# Designing a minibinder against cyanobacterial DNA polymerase subunit beta

A phenylalanine on a helix of DNA polymerase subunit beta from Cyanophyceae marked this binding site, with a tryptophan on a nearby loop and aspartates to one side. Every structure and binding effect described here came from computation, not measurement.

Target sequence, possibly a single domain: MAIALQLEPKLLSRLSTQTATERSSLEAALVNFCQRWQIEEFYLFGSVLRDDFRSDSDIDVMVKFLPHARWGFEIVDIQEELEQLFGRKVDLLTKASIEGSHNWIRRKEILGTARLLYVSG

Starting binder sequence: SKEIEKLKKEFKKLIKNLPPEDDGKIVEIILKATPEELLALAEEAGIDTRFIKEAETPKDHRKARLKVLKEIRELKKQQ

Computed backbone of the complex, before any changes:
């Protein structure tokens, strides 16, 4: 059973540009999105979680795919769909790409502060 | 650098042998690339590198990485 974690009102407002979007609607859309793309874990990181988030900031997203999920260049399509969902530009990375990064300062900061929004059951 | 040359060698091997099962490996290499590494990877793939060389901000570099992904995807479609 897939689990979307509850969105705080502040975070909800940052992830949606539509005034009619409700928390339950966005959370349901996120669950559907993650299931269709075989995502095991969905995280936010970066300025969206901090007070220096601006109206023109990108949303930084990190995902981990299910074991044995076959994926590749459709990550471009995944990013584009997220941009439609959130109504803003998205920078999409995989957890594996962050874990393999040679920039240990960036790796430590991201992995230590990322906020889990969805996990598959 | 030594790490850059190792990365280019691995990438060249994956690009030359573009089977679908290697797509994730190619994407991961691109996603974790530094600006210097991204330039080297684009050169190995035969992609125009001007947009990478002109990238100045972190946002520019993220856009450059996305463009490299799209260009490699298009190369794969032509196989």
């Amino acid at each position: 059973m897939a689990i979307a974690l509850q969105l705080e009102p502040k975070l909800l407002s940052r992830l949606s540009t539509q005034t009619a979007t409700e928390r339950s609607s966005l959370e349901a859309a996120l669950v559907n999105f993650c299931q269709r793309w075989q995502i095991e874990e969905f995280y936010l990181f970066g300025s969206v979680l901090r007070d220096d988030f601006r109206s023109d900031s990108d949303i930084d997203v990190m995902v981990k795919f299910l074991p044995h999920a076959r994926w590749g260049f459709e990550i471009v399509d995944i990013q584009e769909e997220l941009e439609q969902l959130f109504g803003r530009k998205v920078d999409l990375l995989t957890k594996a790409s962050i874990e393999g990064s040679h920039n240990w300062i960036r790796r430590k900061e991201i992995l230590g502060t990322a906020r889990l929004l969805y996990v598959s059951g | 650098s030594k790490e850059i040359e190792k990365l280019k060698k691995e990438f060249k091997k994956l690009i030359k042998n573009l089977p679908p099962e290697d797509d994730g490996k190619i994407v991961e290499i691109i996603l974790k690339a530094t600006p210097e590494e991204l330039l080297a990877l684009a050169e190995e793939a035969g992609i125009d590198t001007r947009f990478i060389k002109e990238a100045e901000t972190p946002k520019d570099h993220r856009k450059a990485r996305l463009k490299v992904l799209k260009e490699i995807r298009e190369l794969k479609k032509q196989q």

The 79-residue binder gripped the target's Phe73 between its second and fifth helices. Each candidate carried several swaps and was compared with the template, the best design so far, beginning with the starting binder. Swapped residues always belong to the binder, and their contact partners to the target.

1. The first candidate was p.Gly24Lys + p.Glu28Asp + p.Arg62Lys + p.Arg65His. Gly24 had grazed the target's Trp71, Glu28 had touched Trp71 and hydrogen-bonded to Thr94 and Ser97, and both arginines had paired with Asp91. Predicted affinity fell sharply. Lys24 reached Trp71 and Lys62 paired with Asp60, but Asp28 barely met the target and His65 lost contact. The shorter side chains at 28 and 65 probably lacked the reach.

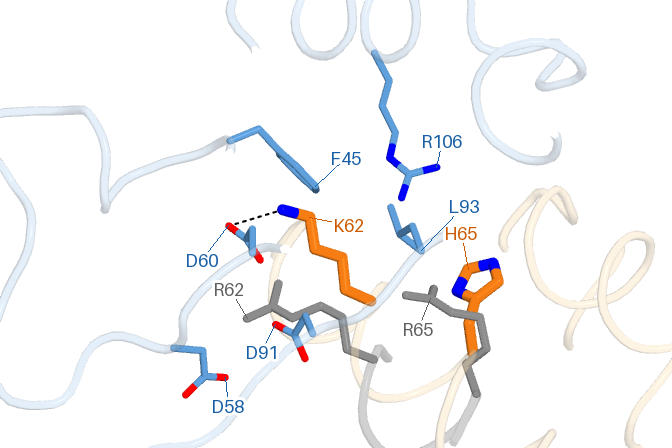
Swaps p.Arg62Lys and p.Arg65His near target Asp58, Asp60 and Asp91, with old side chains gray, new ones orange and target residues blue. Here and below, any dashes link polar atoms that lie close in one sampled model; the text counts only contacts that most of the models share.

2. In p.Pro20Asn + p.Asp23Ser + p.Arg62Gln + p.Lys70Phe, Pro20 had been free of the target, Asp23 had touched Phe73, Arg62 had paired with Asp58 and Asp91, and Lys70 with Glu80. A large predicted loss followed. Ser23 and Gln62 hydrogen-bonded to the target backbone, but the binder shifted and gave up packing on Trp71. The new bonds apparently could not compensate.

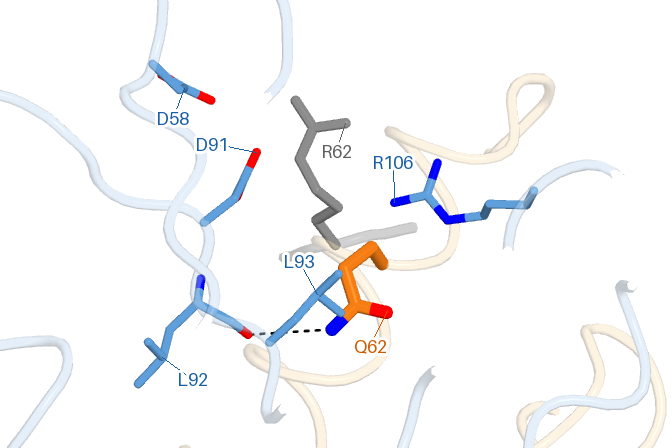
Swap p.Arg62Gln near target Asp58, Asp91, Leu92 and Leu93.

3. Next came p.Pro20Ile + p.Arg62Ile + p.Ile72Arg + p.Arg73Asn. Pro20 had made no steady contact, Arg62 had engaged the aspartates, and Ile72 and Arg73 had flanked the target's Phe73, with Arg73 also pairing with Asp77. The set was predicted to impair binding severely. The binder docked differently, with Ile62 on Phe73 and Ile75 and positions 72 and 73 disengaged, suggesting that the original cradle had been disrupted.

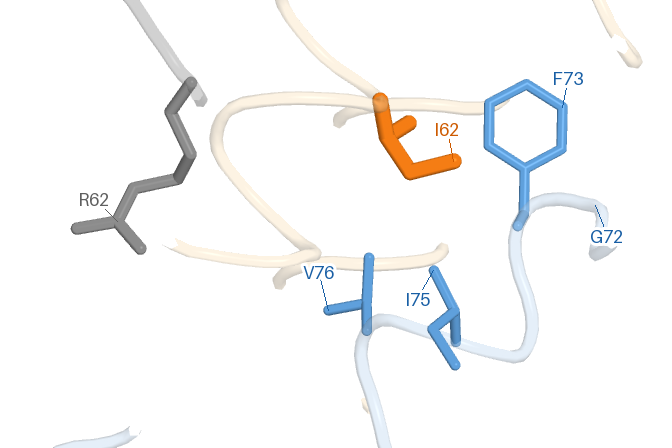
Swap p.Arg62Ile near target Phe73, Ile75 and Val76, with the old binder laid onto the new pose.

4. The candidate p.Glu21Asp + p.Arg65Leu + p.Leu66Gln + p.Ile72His altered Glu21, which had brushed the target's Arg70, and three residues that had met Asp91, Val76 with Gln79, and Phe73, respectively. Predicted affinity dropped steeply. No reliable docking emerged, so new contacts were unknown. Polar side chains at 66 and 72 may have suited their hydrophobic partners poorly.

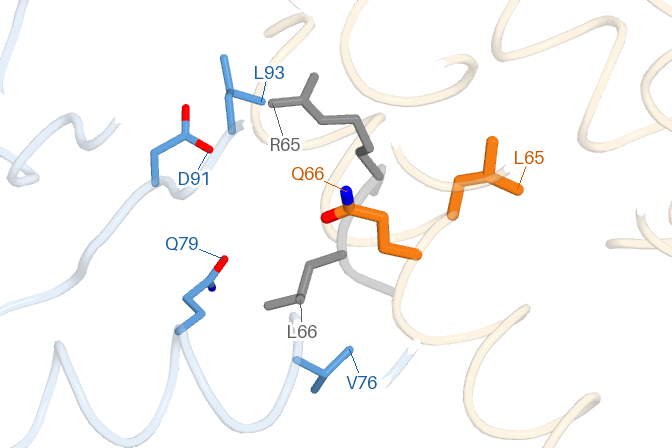
Swaps p.Leu66Gln and p.Arg65Leu, laid onto the earlier pose, near target Val76, Gln79 and Asp91.

5. Before p.Lys13Arg + p.Gly24His + p.Lys32Phe + p.Leu66Met, Lys13 had lacked a partner, Gly24 had grazed Trp71, Lys32 had touched Ser97, and Leu66 had rested on Val76 and Gln79. Predicted affinity fell. His24 made only glancing contact, Phe32 added Ala96, and Met66 kept leucine's partners. Binder Val27 and Leu31 lost packing on Ile75 and Leu93, perhaps because the rigid ring at 32 displaced their helix.

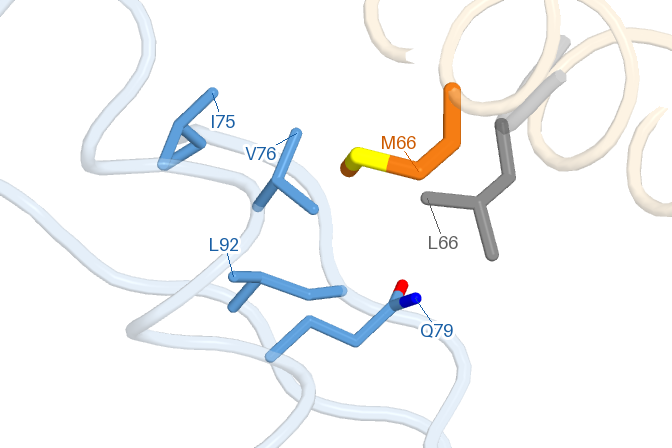
Swap p.Leu66Met near target Ile75, Val76 and Gln79.

6. The swaps p.Gly24His + p.Lys32Met + p.Leu66Met + p.Leu69Ile revisited the residues facing Trp71, Ser97 and Val76, and added Leu69, which had touched Phe73. The result was a predicted gain, and this candidate became the template. His24 lay against Trp71, Met32 extended to Gly100, and Met66 and Ile69 retained their partners. Better packing may have outweighed lost salt bridges from binder Arg62 to Asp58 and Arg65 to Asp91. Since candidate 5 shared His24 and Met66, that pair did not guarantee a gain.

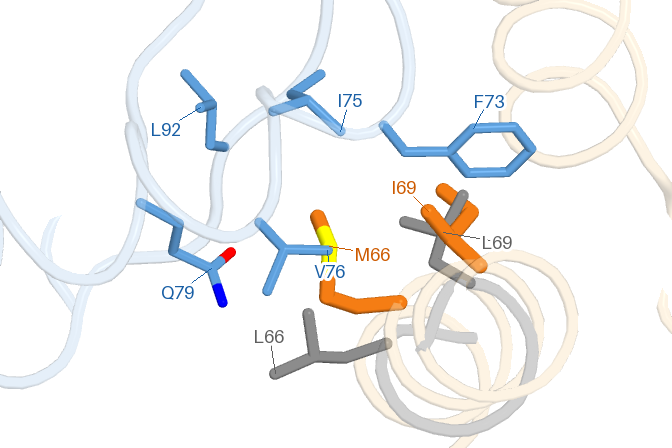
Swaps p.Leu66Met and p.Leu69Ile near target Phe73, Val76 and Gln79.

7. On this template, p.Asp23Tyr + p.Arg62Phe + p.Arg73Lys + p.Lys76Gly replaced Arg62, which had paired with Asp91, and three residues bordering the target's Phe73. Predicted affinity plunged. Tyr23 and Lys73 preserved their contacts, but Phe62 traded the salt bridge for Leu93 and Arg106, and Gly76 touched nothing. Glycine probably both uncovered the target ring and loosened the binder helix.

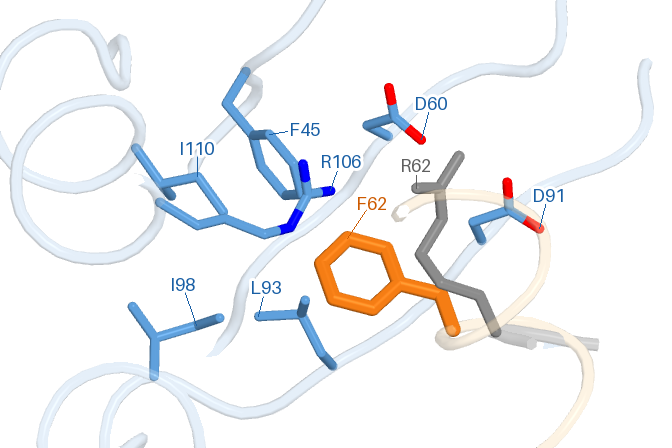
Swap p.Arg62Phe near target Asp91, Leu93 and Arg106.

8. In p.Leu31Asn + p.Lys70Glu + p.Ile72Leu + p.Lys76Arg, Leu31 had rested on Ser97, Lys70 on Val76, and the other two on Phe73. The combination was predicted to impair binding. All four kept their partners, so the contacts explained little. Glu70 did bring negative charge toward an acidic target helix, a possible penalty.

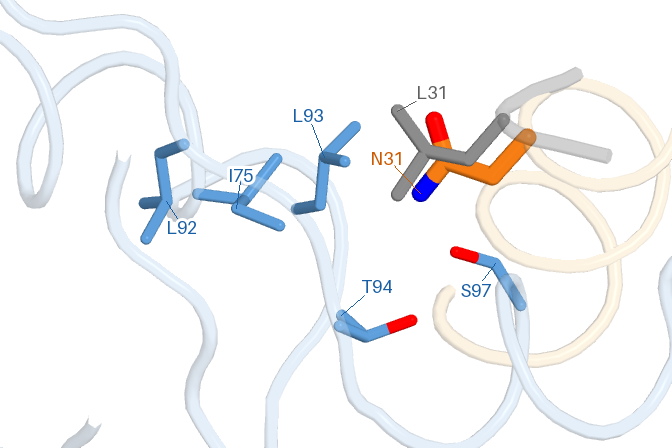
Swap p.Leu31Asn near target Leu93, Thr94 and Ser97.

9. The candidate p.Val27Ala + p.Leu31Gln + p.Lys70Pro + p.Lys76Glu changed Val27, which had nestled among the target's Trp71, Gly72, Phe73 and Ile75, along with residues touching Ser97, Val76 and Phe73. The predicted loss was large. The binder found no dependable position. Alanine may have left a central gap, while proline probably disturbed the fifth helix.

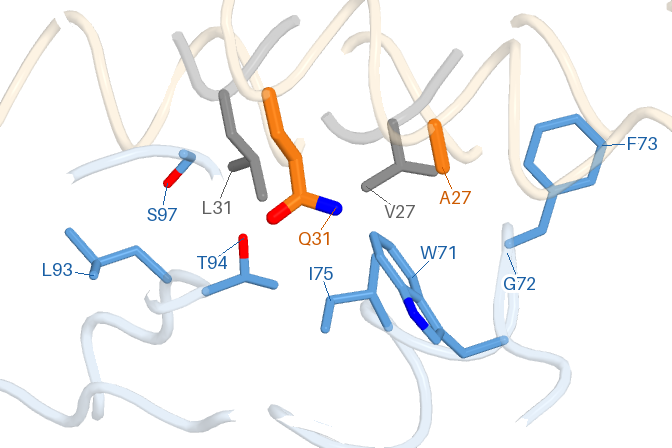
Swaps p.Val27Ala and p.Leu31Gln near target Trp71, Phe73, Ile75 and Ser97.

10. With p.His24Val + p.Ile69Met + p.Lys70Ile + p.Arg73Ile, the outgoing residues had touched Trp71, Phe73, Val76, and Phe73 with Asp77, respectively. Predicted affinity fell a long way. The packing partners survived, but the Asp77 salt bridge vanished. Poor fit may also have contributed, since valine and isoleucine branch close to the backbone and adapt less readily within a helix.

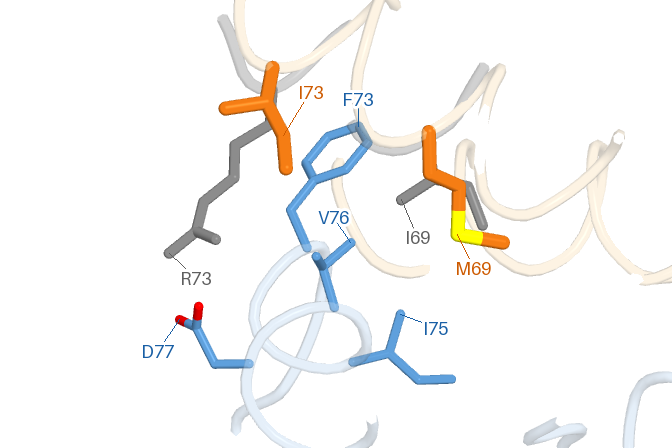
Swaps p.Ile69Met and p.Arg73Ile near target Phe73, Val76 and Asp77.

11. The set p.Val27Thr + p.Glu28Val + p.Leu31Phe + p.Met32Ile lay wholly in the second helix. Val27 had touched the Trp71 loop and Phe73, Glu28 had bonded to Thr94, and Leu31 and Met32 had covered Ser97. A heavy predicted loss resulted. Thr27 bonded to the Gly72 backbone but left Phe73, Val28 lost Thr94, and Ile32 lost Gly100. Phe31 reached Ile75, Leu93 and Thr94, apparently without making up the difference.

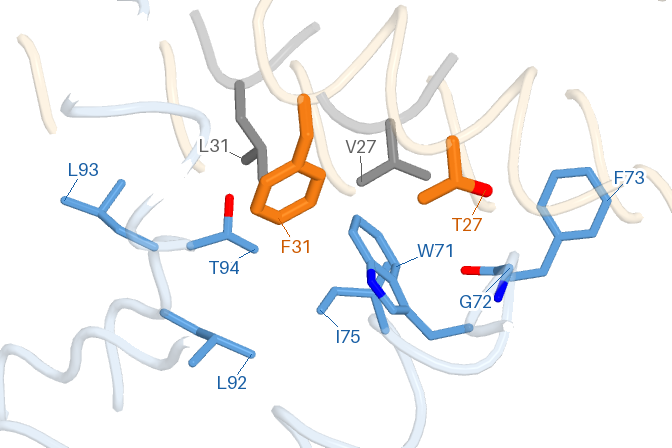
Swaps p.Val27Thr and p.Leu31Phe near target Gly72, Phe73, Ile75 and Leu93.

12. In p.His24Lys + p.Met32Lys + p.Ile69Leu + p.Lys76Leu, His24 had met Trp71, Met32 had met Ser97 and Gly100, and the others had met Phe73. Predicted affinity declined. Each replacement kept those partners, leaving the cause unclear. Two swaps undid changes from candidate 6, consistent with a preference for Met32 or Ile69.

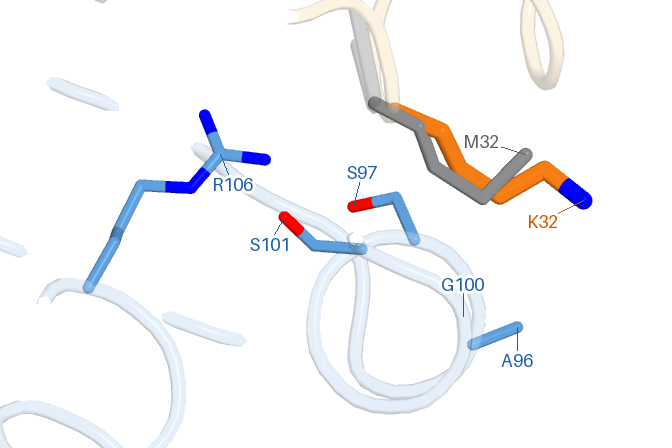
Swap p.Met32Lys near target Ser97 and Gly100.

13. The candidate p.Asp23Ile + p.Met32Lys + p.Ile69Leu + p.Arg73Tyr combined those two reversions with swaps of Asp23, beside the target's Phe73, and Arg73, paired with Asp77. It was predicted to impair binding greatly. Ile23 added Gly72, and Tyr73 touched Val76 and hydrogen-bonded to Asp77. Binder Ile26 and Val27, however, lost Phe73 and Ile75, respectively, suggesting a distorted central fit.

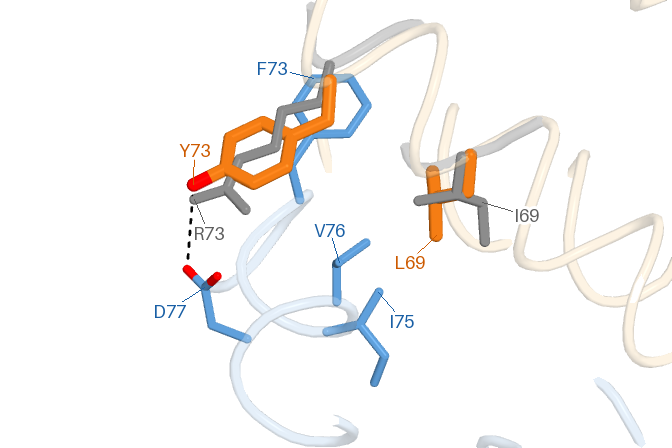
Swaps p.Arg73Tyr and p.Ile69Leu near target Phe73, Val76 and Asp77.

14. For p.Met32Gln + p.Arg62Asn + p.Lys70Ile + p.Arg73Met, the old residues had contacted Ser97 with Gly100, Asp91, Val76, and Phe73 with Asp77. Predicted affinity held about level, and the template stayed. Gln32 added Ser101, while Asn62 and Met73 kept their packing without salt bridges. Neither bridge therefore seemed indispensable. Flexible methionine may have mimicked arginine's stem, and Asn62 avoided repulsion from the target's Arg106.

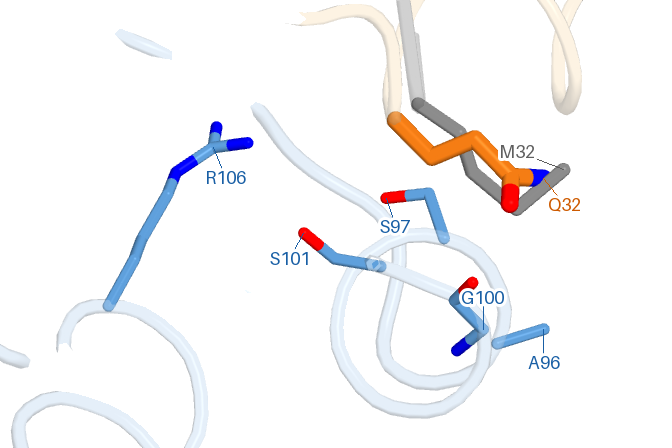
Swap p.Met32Gln near target Ser97, Gly100 and Ser101.

15. Next, p.Asp23Lys + p.Arg62Lys + p.Ile72Phe + p.Lys76Phe replaced a partner of Asp91 and three neighbors of the target's Phe73. There was little predicted change, so the template was retained. Lys62 paired with Asp60 and Asp91, and the others still touched Phe73. This rim of the interface apparently accepted quite different side chains.

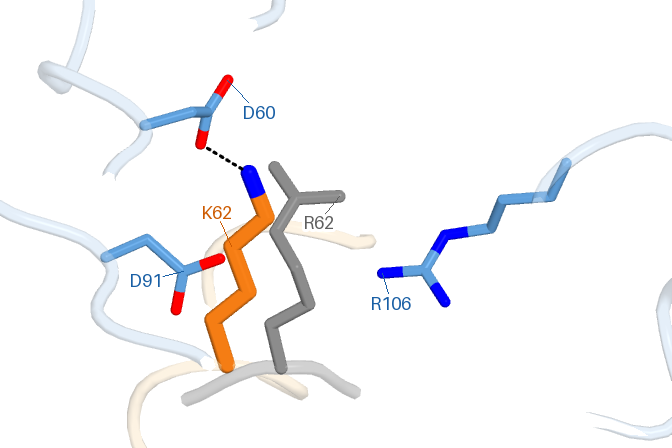
Swap p.Arg62Lys near target Asp60, Asp91 and Arg106.

16. In p.Glu28Ile + p.Arg62Lys + p.Arg73Phe + p.Lys76Arg, Glu28 had met Trp71 and Thr94, Arg62 had met Asp91, and the last two had touched Phe73. Predicted affinity fell markedly. Ile28 exchanged its hydrogen bond for packing on Ala96 and Ser97, and Phe73 of the binder offered Asp77 no partner. Lys62 paired as in candidate 15, so the stiffer replacements at 28 and 73 were likelier causes.

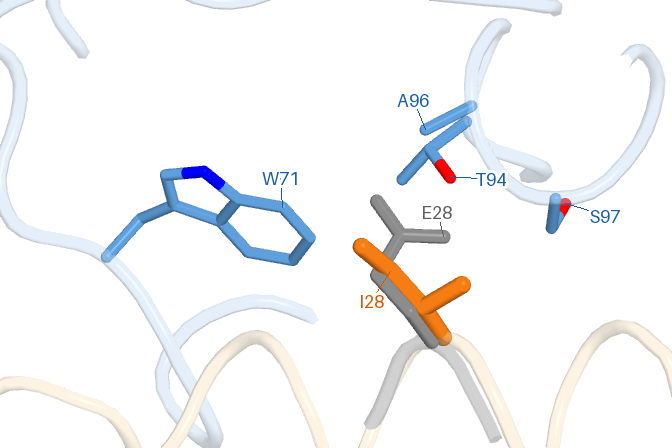
Swap p.Glu28Ile near target Trp71, Thr94, Ala96 and Ser97.

17. The swaps p.Asp23Asn + p.Leu31Pro + p.Ile69Leu + p.Lys70Glu affected residues that had touched Phe73, Ser97, Phe73 and Val76, in that order. They brought a large predicted loss. Asn23 stayed on Phe73 and Pro31 moved to Leu93, while Leu69 and Glu70 barely reached the target. Proline, which cannot donate a backbone hydrogen bond, probably distorted the second helix.

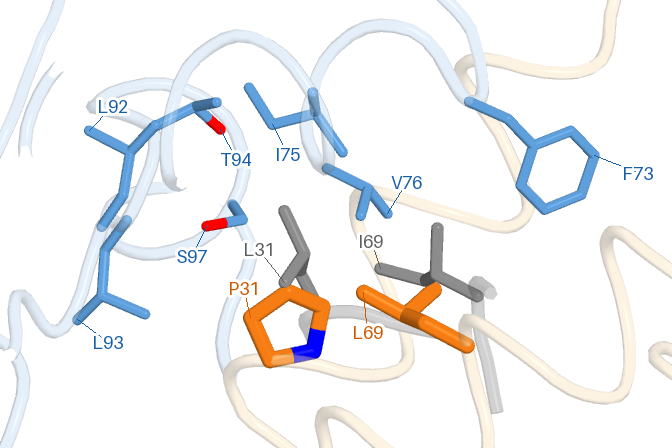
Swaps p.Ile69Leu and p.Leu31Pro near target Phe73, Leu93 and Ser97.

18. Before p.Ile15Arg + p.Asp23Asn + p.Glu28Met + p.Lys59Arg, Ile15 had lacked a partner, Asp23 had touched Phe73, Glu28 had met Trp71 and Thr94, and Lys59 had paired with Asp58. Predicted affinity rose, making this the template. Arg15 remained free, Asn23 kept Phe73, Met28 spanned Trp71, Ala96 and Ser97, and Arg59 bridged Asp58, Asp60 and Asp91. Binder Leu18 also reached Phe73. Flexible packing and better charge matching plausibly helped, though no swap was isolated.

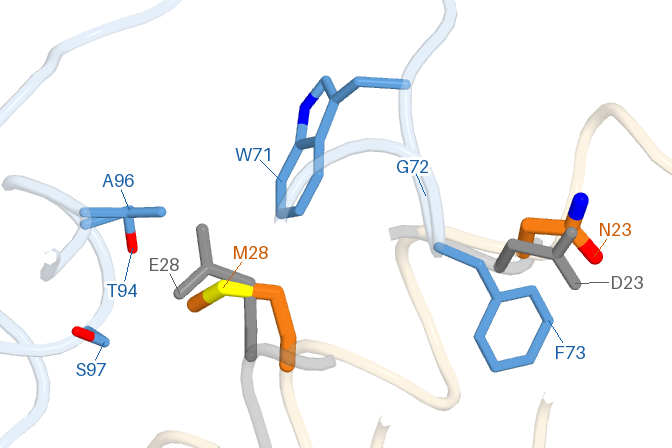
Swaps p.Glu28Met and p.Asp23Asn near target Trp71, Phe73, Ala96 and Ser97.

19. In p.His24Glu + p.Met28Glu + p.Thr57Lys + p.Arg73Tyr, His24 and Met28 had lain against Trp71, Thr57 had been free, and Arg73 had touched Phe73, Val76 and Asp77. Predicted affinity dropped sharply. Glu24 lost a backbone hydrogen bond to Trp71, Glu28 lost Ala96 and Ser97, Lys57 found no partner, and Tyr73 replaced the Asp77 salt bridge with a hydrogen bond. Binder Arg59 also left Asp60 and Asp91, so both packing and charge pairing probably suffered.

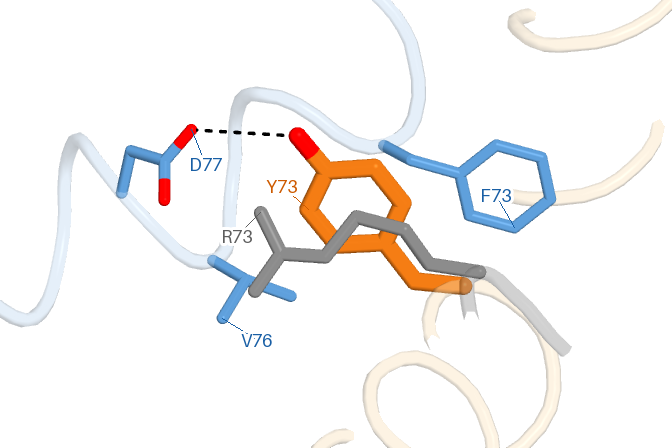
Swap p.Arg73Tyr near target Phe73, Val76 and Asp77.

Candidate 18 was the best design overall, with a confidently modelled interface and a large predicted gain over the start. It carried p.Ile15Arg + p.Asp23Asn + p.Gly24His + p.Glu28Met + p.Lys32Met + p.Lys59Arg + p.Leu66Met + p.Leu69Ile.

Final binder sequence: SKEIEKLKKEFKKLRKNLPPEDNHKIVMIILMATPEELLALAEEAGIDTRFIKEAETPRDHRKARMKVIKEIRELKKQQ

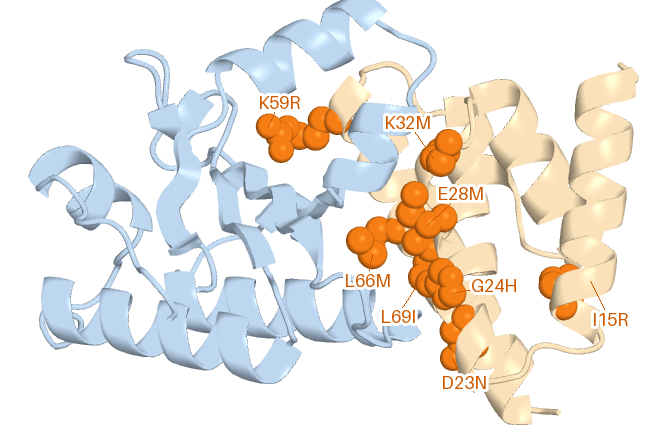
The final complex, with the target pale blue, the binder pale orange and side chains that differ from the start shown as orange spheres.

The predictions favored a binder that enclosed the target's Phe73 with hydrophobic Ile26, Val27, Ile69 and Ile72 and a long, flexible side chain at 73, while the rim at 23 and 76 tolerated some variety. They favored His24 and Met28 against the target's Trp71, Leu31 and Met32 over Ser97, and Met66 against Ile75, Val76 and Gln79. The target's Asp58, Asp60 and Asp91 were best met by positive residues, notably binder Arg59, supported by Arg62 and Lys63.

Because swaps came in groups, the warnings were also inferences. The predictions disfavored proline or glycine in the contacting helices, a smaller or polar residue at 27, short or branched side chains at 28, rings or branching at 73, and negative charge at 70, facing the target's acidic helix.